Designing a minibinder against Papilio glutathione S-transferase 1-1

The most distinctive residue at this site is a phenylalanine on a helix of the target, glutathione S-transferase 1-1 from Papilio. It shares that helix with an aspartate and several hydrophobic side chains, and another helix and some loops complete the surface.

Target sequence: MTIDYYYMDGSPPCAVVTLTITALGIEDKVKTRRVDEMNDEHLKDDYLKINPQHTAPVIVDDGFALSESRAIAKYLVAKYGNNKYYPQAIKTRALVDQRLDFDIGTLYPKLIDIYFSKILKTPLTEAQLKKMDDALNILNVYLKENKFVVGAELTLADFSLGVCVALMEAFEISIEKYTNIVRWLTLVKSTLPKFEEIITKTTNDGKKLIEIMSKSQ

Starting binder sequence: SKYDKMNLPELPDEAYAAAAKVASPGGTEEDFDELRAIVRATFKAQGKPNLSDKTIRDIAKSLAILF

All structures and binding outcomes here are computed predictions, with nothing measured in the lab. The binder has 67 residues and three helices. At the start, helices 1 and 3 both touch that phenylalanine, target Phe116, while helix 2 meets target Leu120. Each step makes one or more changes to the template, meaning the best binder so far.

Step 1. The likely effect of Y3V is that predicted binding gets neither stronger nor weaker. Neither tyrosine nor valine keeps a steady contact with the target from this loop position, so the ring seems dispensable. Binder Thr42 picks up target Thr122 without evident benefit, and the template stays as it is.

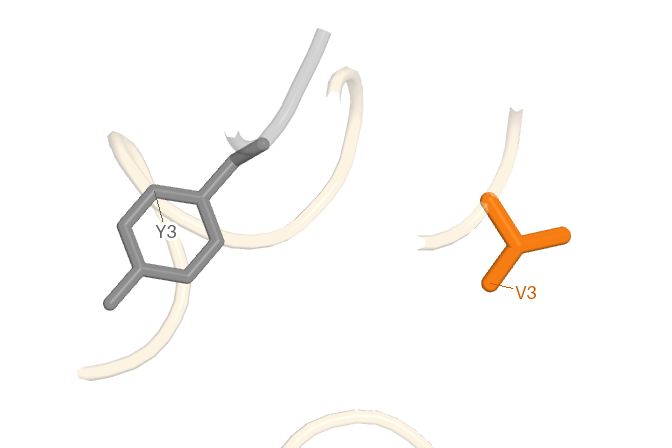
Y3V, with the old binder overlaid on the new pose and no target residue near enough to draw; close-ups show the old side chain in gray, the new one in orange and target residues in blue. Each close-up shows one of several predicted models, with close polar atoms joined by dashes; the description keeps to bonds found in a majority of the models.

Step 2. Versus the template, K61H is predicted to bind worse. Binder Lys61, on helix 3, lies against target Met38 and forms a salt bridge with target Asp40, whereas the histidine variant cannot be placed reliably. A shorter, mostly neutral side chain is plausibly a poorer partner for that acid. Lys61 stays.

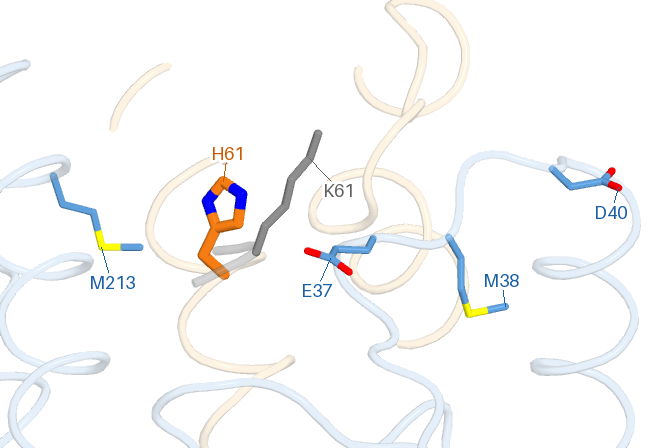
K61H with target Glu37, Met38, Asp40 and Met213.

Step 3. The variant combining Y16W, A64W, I65W and F67Y is expected to be a weaker binder than the template. Beforehand, binder Tyr16 touches target Phe116, binder Ala64 and Ile65 sit by target Met8, and binder Phe67 meets target Ile112. The variant has no dependable pose. Crowding at the end of helix 3 is possible, but no single change can be blamed, and all are dropped.

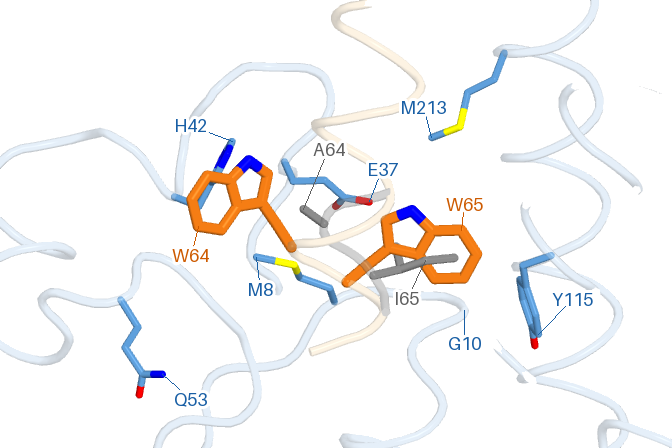
I65W and A64W with target residues including Met8, Gly10, Glu37 and Tyr115.

Step 4. The predicted effect of K48H is that binding gets much stronger. In the loop between binder helices 2 and 3, Lys48 only grazes target Lys121, and His48 only grazes target Met213 and Gln217. Elsewhere, binder Phe43 gains target Lys121, and binder Asp13 no longer sits close to target Asp113. Less repulsion between like charges may help, though such light contacts do not explain so large a gain. K48H joins the template.

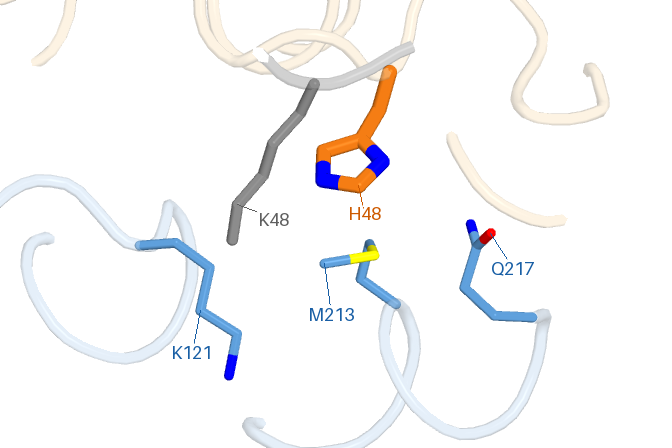
K48H with target Lys121, Met213 and Gln217.

Step 5. Compared with the new template, P25Q is modelled to bind far worse. Binder Pro25 rests against target Gln53 from the loop after helix 1, and with glutamine there the binder's placement becomes uncertain. Proline restricts the backbone, so it may hold this loop in a useful shape. Pro25 is kept.

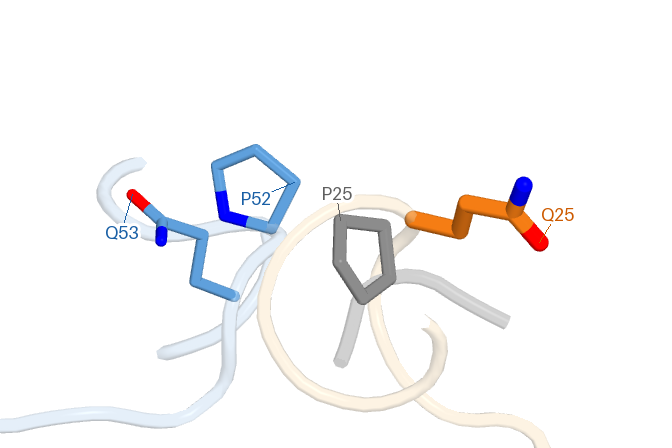
P25Q with target Pro52 and Gln53.

Step 6. The I65R variant is predicted to be a much weaker binder than the template. Binder Ile65, on helix 3, fits among target Met8, Glu37 and Leu209. Arginine retains target Met8 and hydrogen-bonds to the backbone of target Asp9, but the pose moves, and binder Phe43 and Leu51 both lose target Met213. The new hydrogen bond apparently cannot make up for the lost hydrophobic packing, and Ile65 stays.

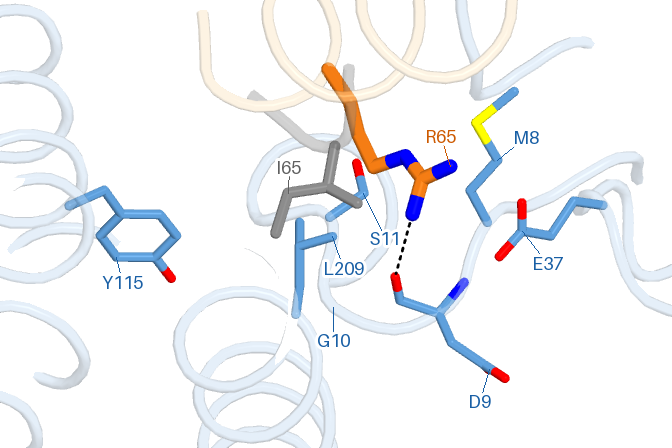
I65R with target residues including Met8, Asp9, Glu37 and Leu209.

Step 7. The expected effect of Y16K is that binding gets stronger. On binder helix 1, Tyr16 lies against target Ile112 and Phe116. Lysine keeps the Phe116 contact and adds a salt bridge to target Asp113. It probably suits this mixed patch because its carbon chain can follow the ring while its charged tip reaches the acid. The gain comes even though binder Lys61 loses its bridge to target Asp40. Y16K is carried forward.

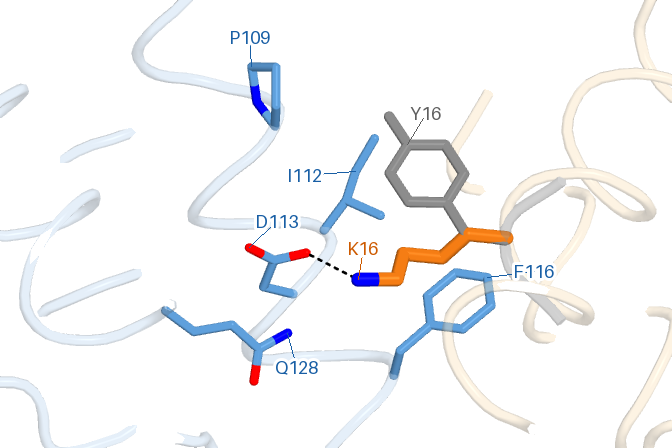
Y16K with target residues including Ile112, Asp113 and Phe116.

Step 8. Against the template, A15Q is computed to bind far worse. The methyl group of binder Ala15, on helix 1, touches target Phe116, while glutamine finds no lasting partner. Binder Pro12 also loses target Thr122 as other contacts rearrange. The likely reading is that a longer side chain does not fit beside the ring, and Ala15 stays.

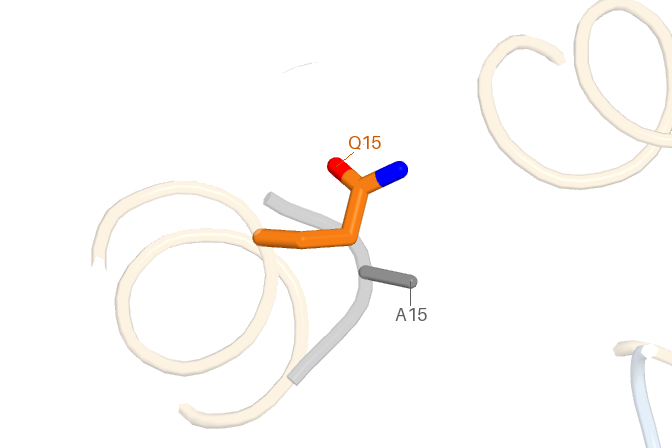
A15Q, with the old binder overlaid on the new pose and no target residue near enough to draw.

Step 9. The variant with F43Y, S62F, L63Y and L66I is expected to be far weaker than the template. Binder Phe43 and Leu63 normally meet target Leu120, and binder Ser62 meets target Leu209. Binder Leu66 lies against target Pro12, Tyr115 and Phe116. No reliable pose remains after the changes. Added bulk and hydroxyl groups may disrupt this largely nonpolar face, but the effects cannot be separated. None is kept.

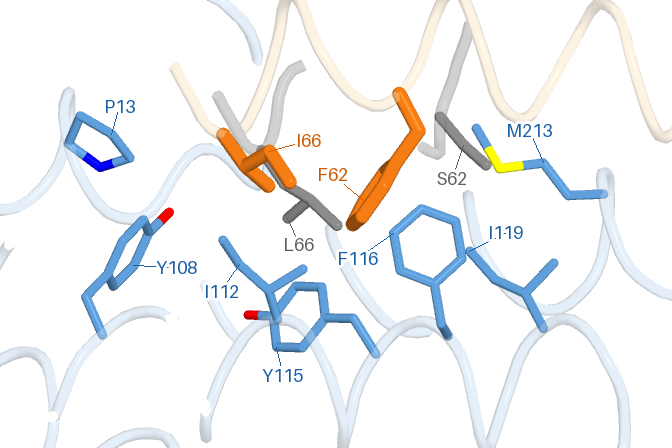
L66I and S62F with target residues including Tyr108, Tyr115, Phe116 and Met213.

Step 10. The predicted effect of A23N, P25T, I59E and L66Y together is much weaker binding. In the template, binder Ala23 and Pro25 sit by target Gln53, binder Ile59 covers target Ile212 and Met213, and binder Leu66 meets target Tyr115. The variant cannot be positioned with confidence. Putting a charge against hydrophobic residues and removing the proline are both reasonable suspects, though neither is isolated here. The template is unchanged.

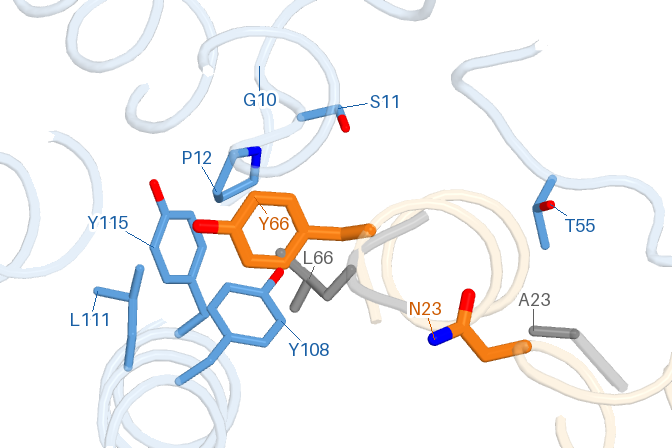
L66Y and A23N, with the variant overlaid on the earlier design's pose, beside target residues including Pro12, Thr55, Tyr108 and Tyr115.

Step 11. Versus the template, T42I is predicted to bind about equally well. Threonine and isoleucine both reach target Leu120 from binder helix 2, while neighbouring binder Phe43 loses target Lys121. Either branched side chain seems adequate here, and the template keeps Thr42.

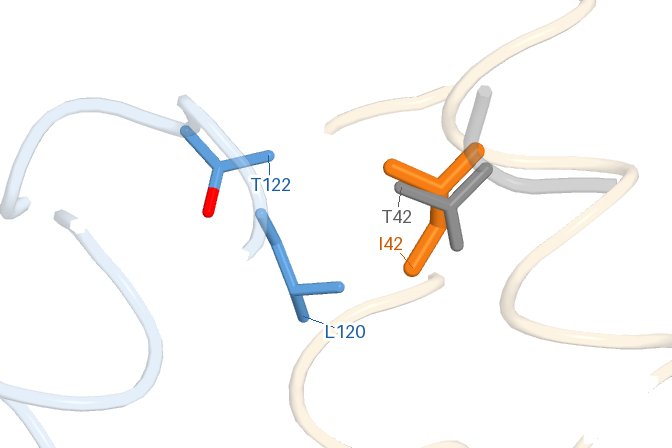
T42I with target Leu120 and Thr122.

Step 12. Next to the template, the N7T variant is modelled as the weaker binder. Neither asparagine nor threonine at this binder loop position touches the target consistently, so the contacts do not explain the drop. Asn7 stays.

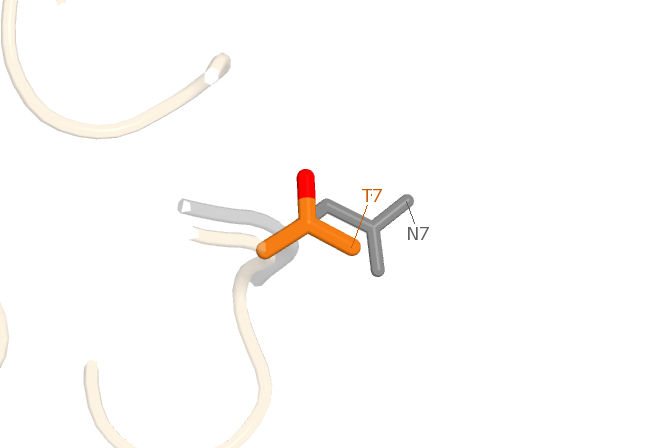
N7T, with no target residue near enough to draw.

Step 13. The computed effect of K16A is that binding gets much weaker. Alanine still touches target Phe116 from helix 1, but the salt bridge to target Asp113 is gone. Binder Leu63 also loses target Leu120, and binder Phe67 loses target Phe116, despite some gains elsewhere. Tyrosine, lysine and alanine all reach the ring, which suggests that the charge pair is what sets lysine apart. Lys16 is retained.

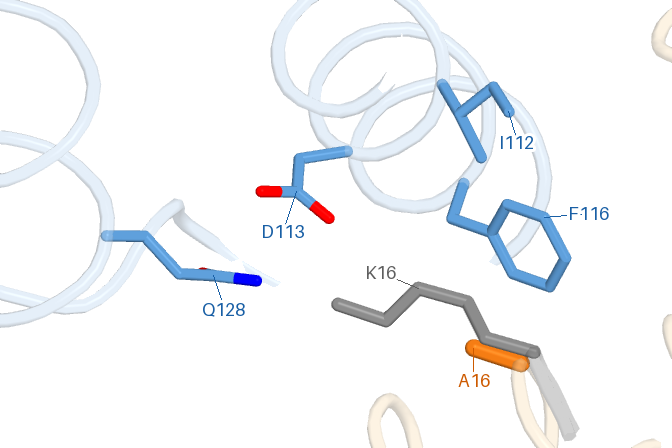
K16A with target Ile112, Asp113, Phe116 and Gln128.

Step 14. Relative to the template, F43Q is expected to bind far worse. From helix 2, binder Phe43 spans target Leu120, Lys121 and Met213. Glutamine trades all that for a hydrogen bond to the backbone of target Leu120, and the binder settles differently. The broad ring probably ties two parts of the target surface together in a way an amide cannot. Phe43 stays.

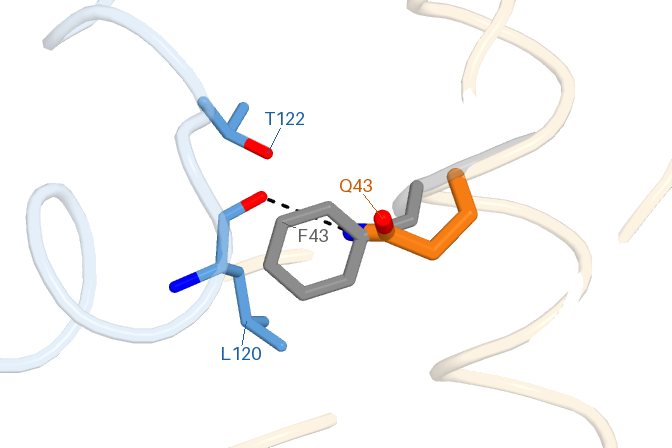
F43Q, with the old binder overlaid on the new pose, beside target Leu120 and Thr122.

Step 15. The variant with A15L, P25A, V39M and F43S is predicted to be a far weaker binder than the template. Binder Ser43 holds none of the ring's contacts, and the pose changes. Binder position 15 moves from target Phe116 to Leu120, position 25 trades target Gln53 for a backbone hydrogen bond to His54, and position 39 still only brushes target Leu120. Losing binder Phe43 is a plausible cause given step 14, but the other changes may contribute. All are discarded.

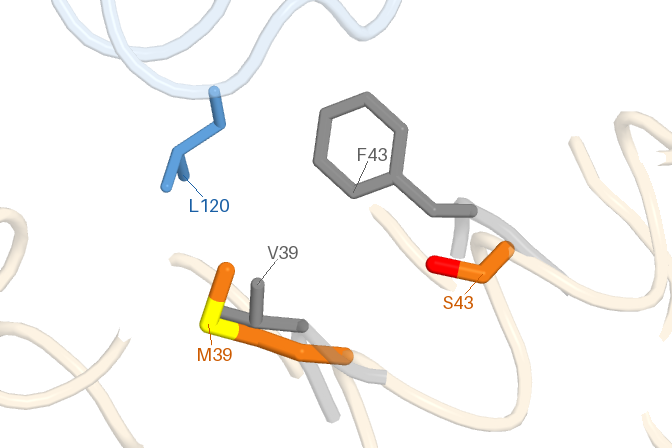
F43S and V39M, with the old binder overlaid on the new pose, beside target Leu120.

Step 16. The expected effect of combining P12F, T42I, S52T and S62A is stronger binding. On helix 1, binder Pro12 touches only target Thr122, whereas phenylalanine also reaches target Asp113, Phe116 and Ser117. Binder Ile42 and Ala62 keep the existing contacts with target Leu120 and Leu209 respectively, and binder position 52 still has no steady partner. Binder Ala19 gains target Phe116. The larger footprint of Phe12 is a tempting explanation, especially as T42I alone is neutral, but the credit belongs to the set. All four enter the template.

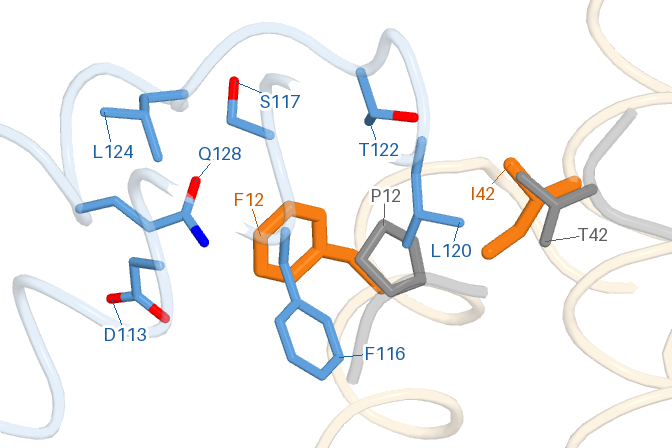
P12F and T42I with target residues including Asp113, Phe116, Ser117, Leu120 and Thr122.

Step 17. Versus this template, I59A is predicted to bind worse. Binder Ile59 presses against target Ile212 and Met213 from helix 3, while alanine only skims target Ile119 and Ile212. The smaller side chain probably leaves hydrophobic space unfilled, and new hydrogen bonds from binder Gln46 to target Thr122 and the Lys121 backbone do not appear to compensate. Ile59 stays.

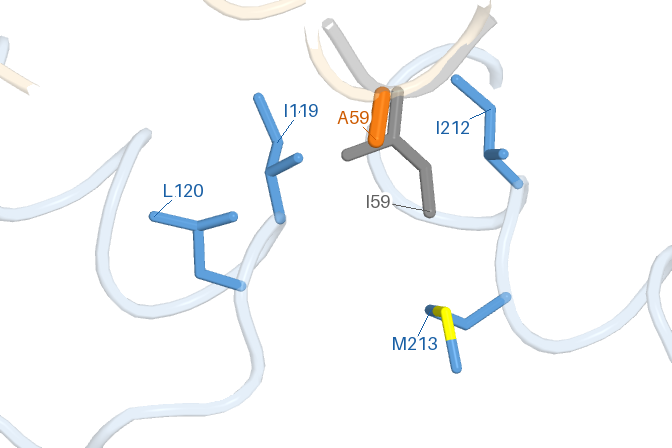
I59A with target Ile119, Leu120, Ile212 and Met213.

Step 18. The A15L variant is computed to be a much weaker binder than the template. Leucine touches target Phe116 as alanine does, but along helix 1, binder Phe12 loses target Asp113, binder Ala19 loses target Phe116, and binder Val22 loses its backbone hydrogen bond to target His54. Since polar glutamine and nonpolar leucine both fare badly here, size is the likely problem. Ala15 is kept.

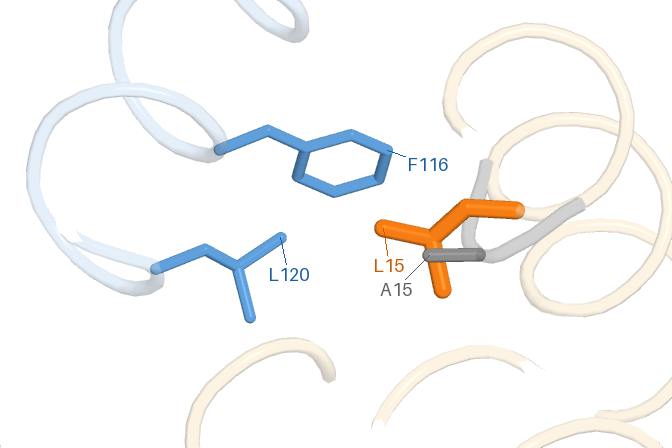
A15L with target Phe116 and Leu120.

The best design overall comes from step 16. It carries P12F, Y16K, T42I, K48H, S52T and S62A, and is predicted to bind far better than the starting binder, with a confidently modelled interface.

Final binder sequence: SKYDKMNLPELFDEAKAAAAKVASPGGTEEDFDELRAIVRAIFKAQGHPNLTDKTIRDIAKALAILF

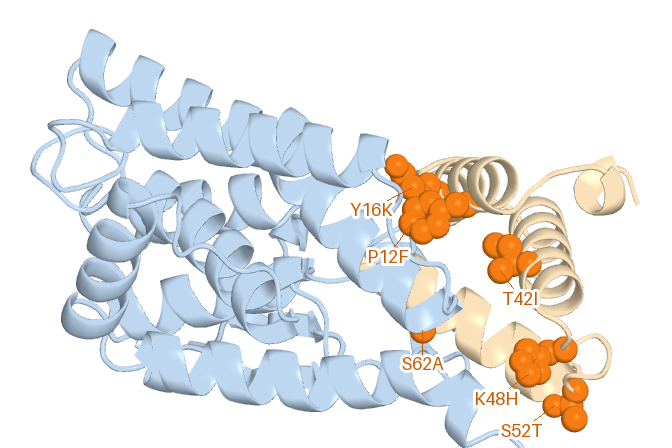
The whole final complex, with the target in pale blue, the binder in pale orange and side chains that differ from the start as orange spheres.

So what does this target want? The predictions favor close hydrophobic cover over target Phe116, Leu120, Leu209, Ile212 and Met213, with a positive charge beside target Asp113. On binder helix 1, that means a small alanine at 15 and a lysine at 16. Phenylalanine at 12 also looks useful, though it is only tested alongside other changes. Helix 2 needs the ring of Phe43, and helix 3 does best with branched hydrophobic side chains at 59 and 65. Binder Leu63 and Leu66 complete that face, but neither is tested alone.

The predictions also favor proline at binder position 25, histidine over lysine at 48 and lysine over histidine at 61, while positions 3 and 42 tolerate the changes tried. They argue against bulk at 15, polar replacements for the ring at 43, arginine at 65 and trimming 16 or 59 to alanine. Be especially wary of exchanging hydrophobic packing for a hydrogen bond, since at both 43 and 65 that trade comes with much weaker predicted binding.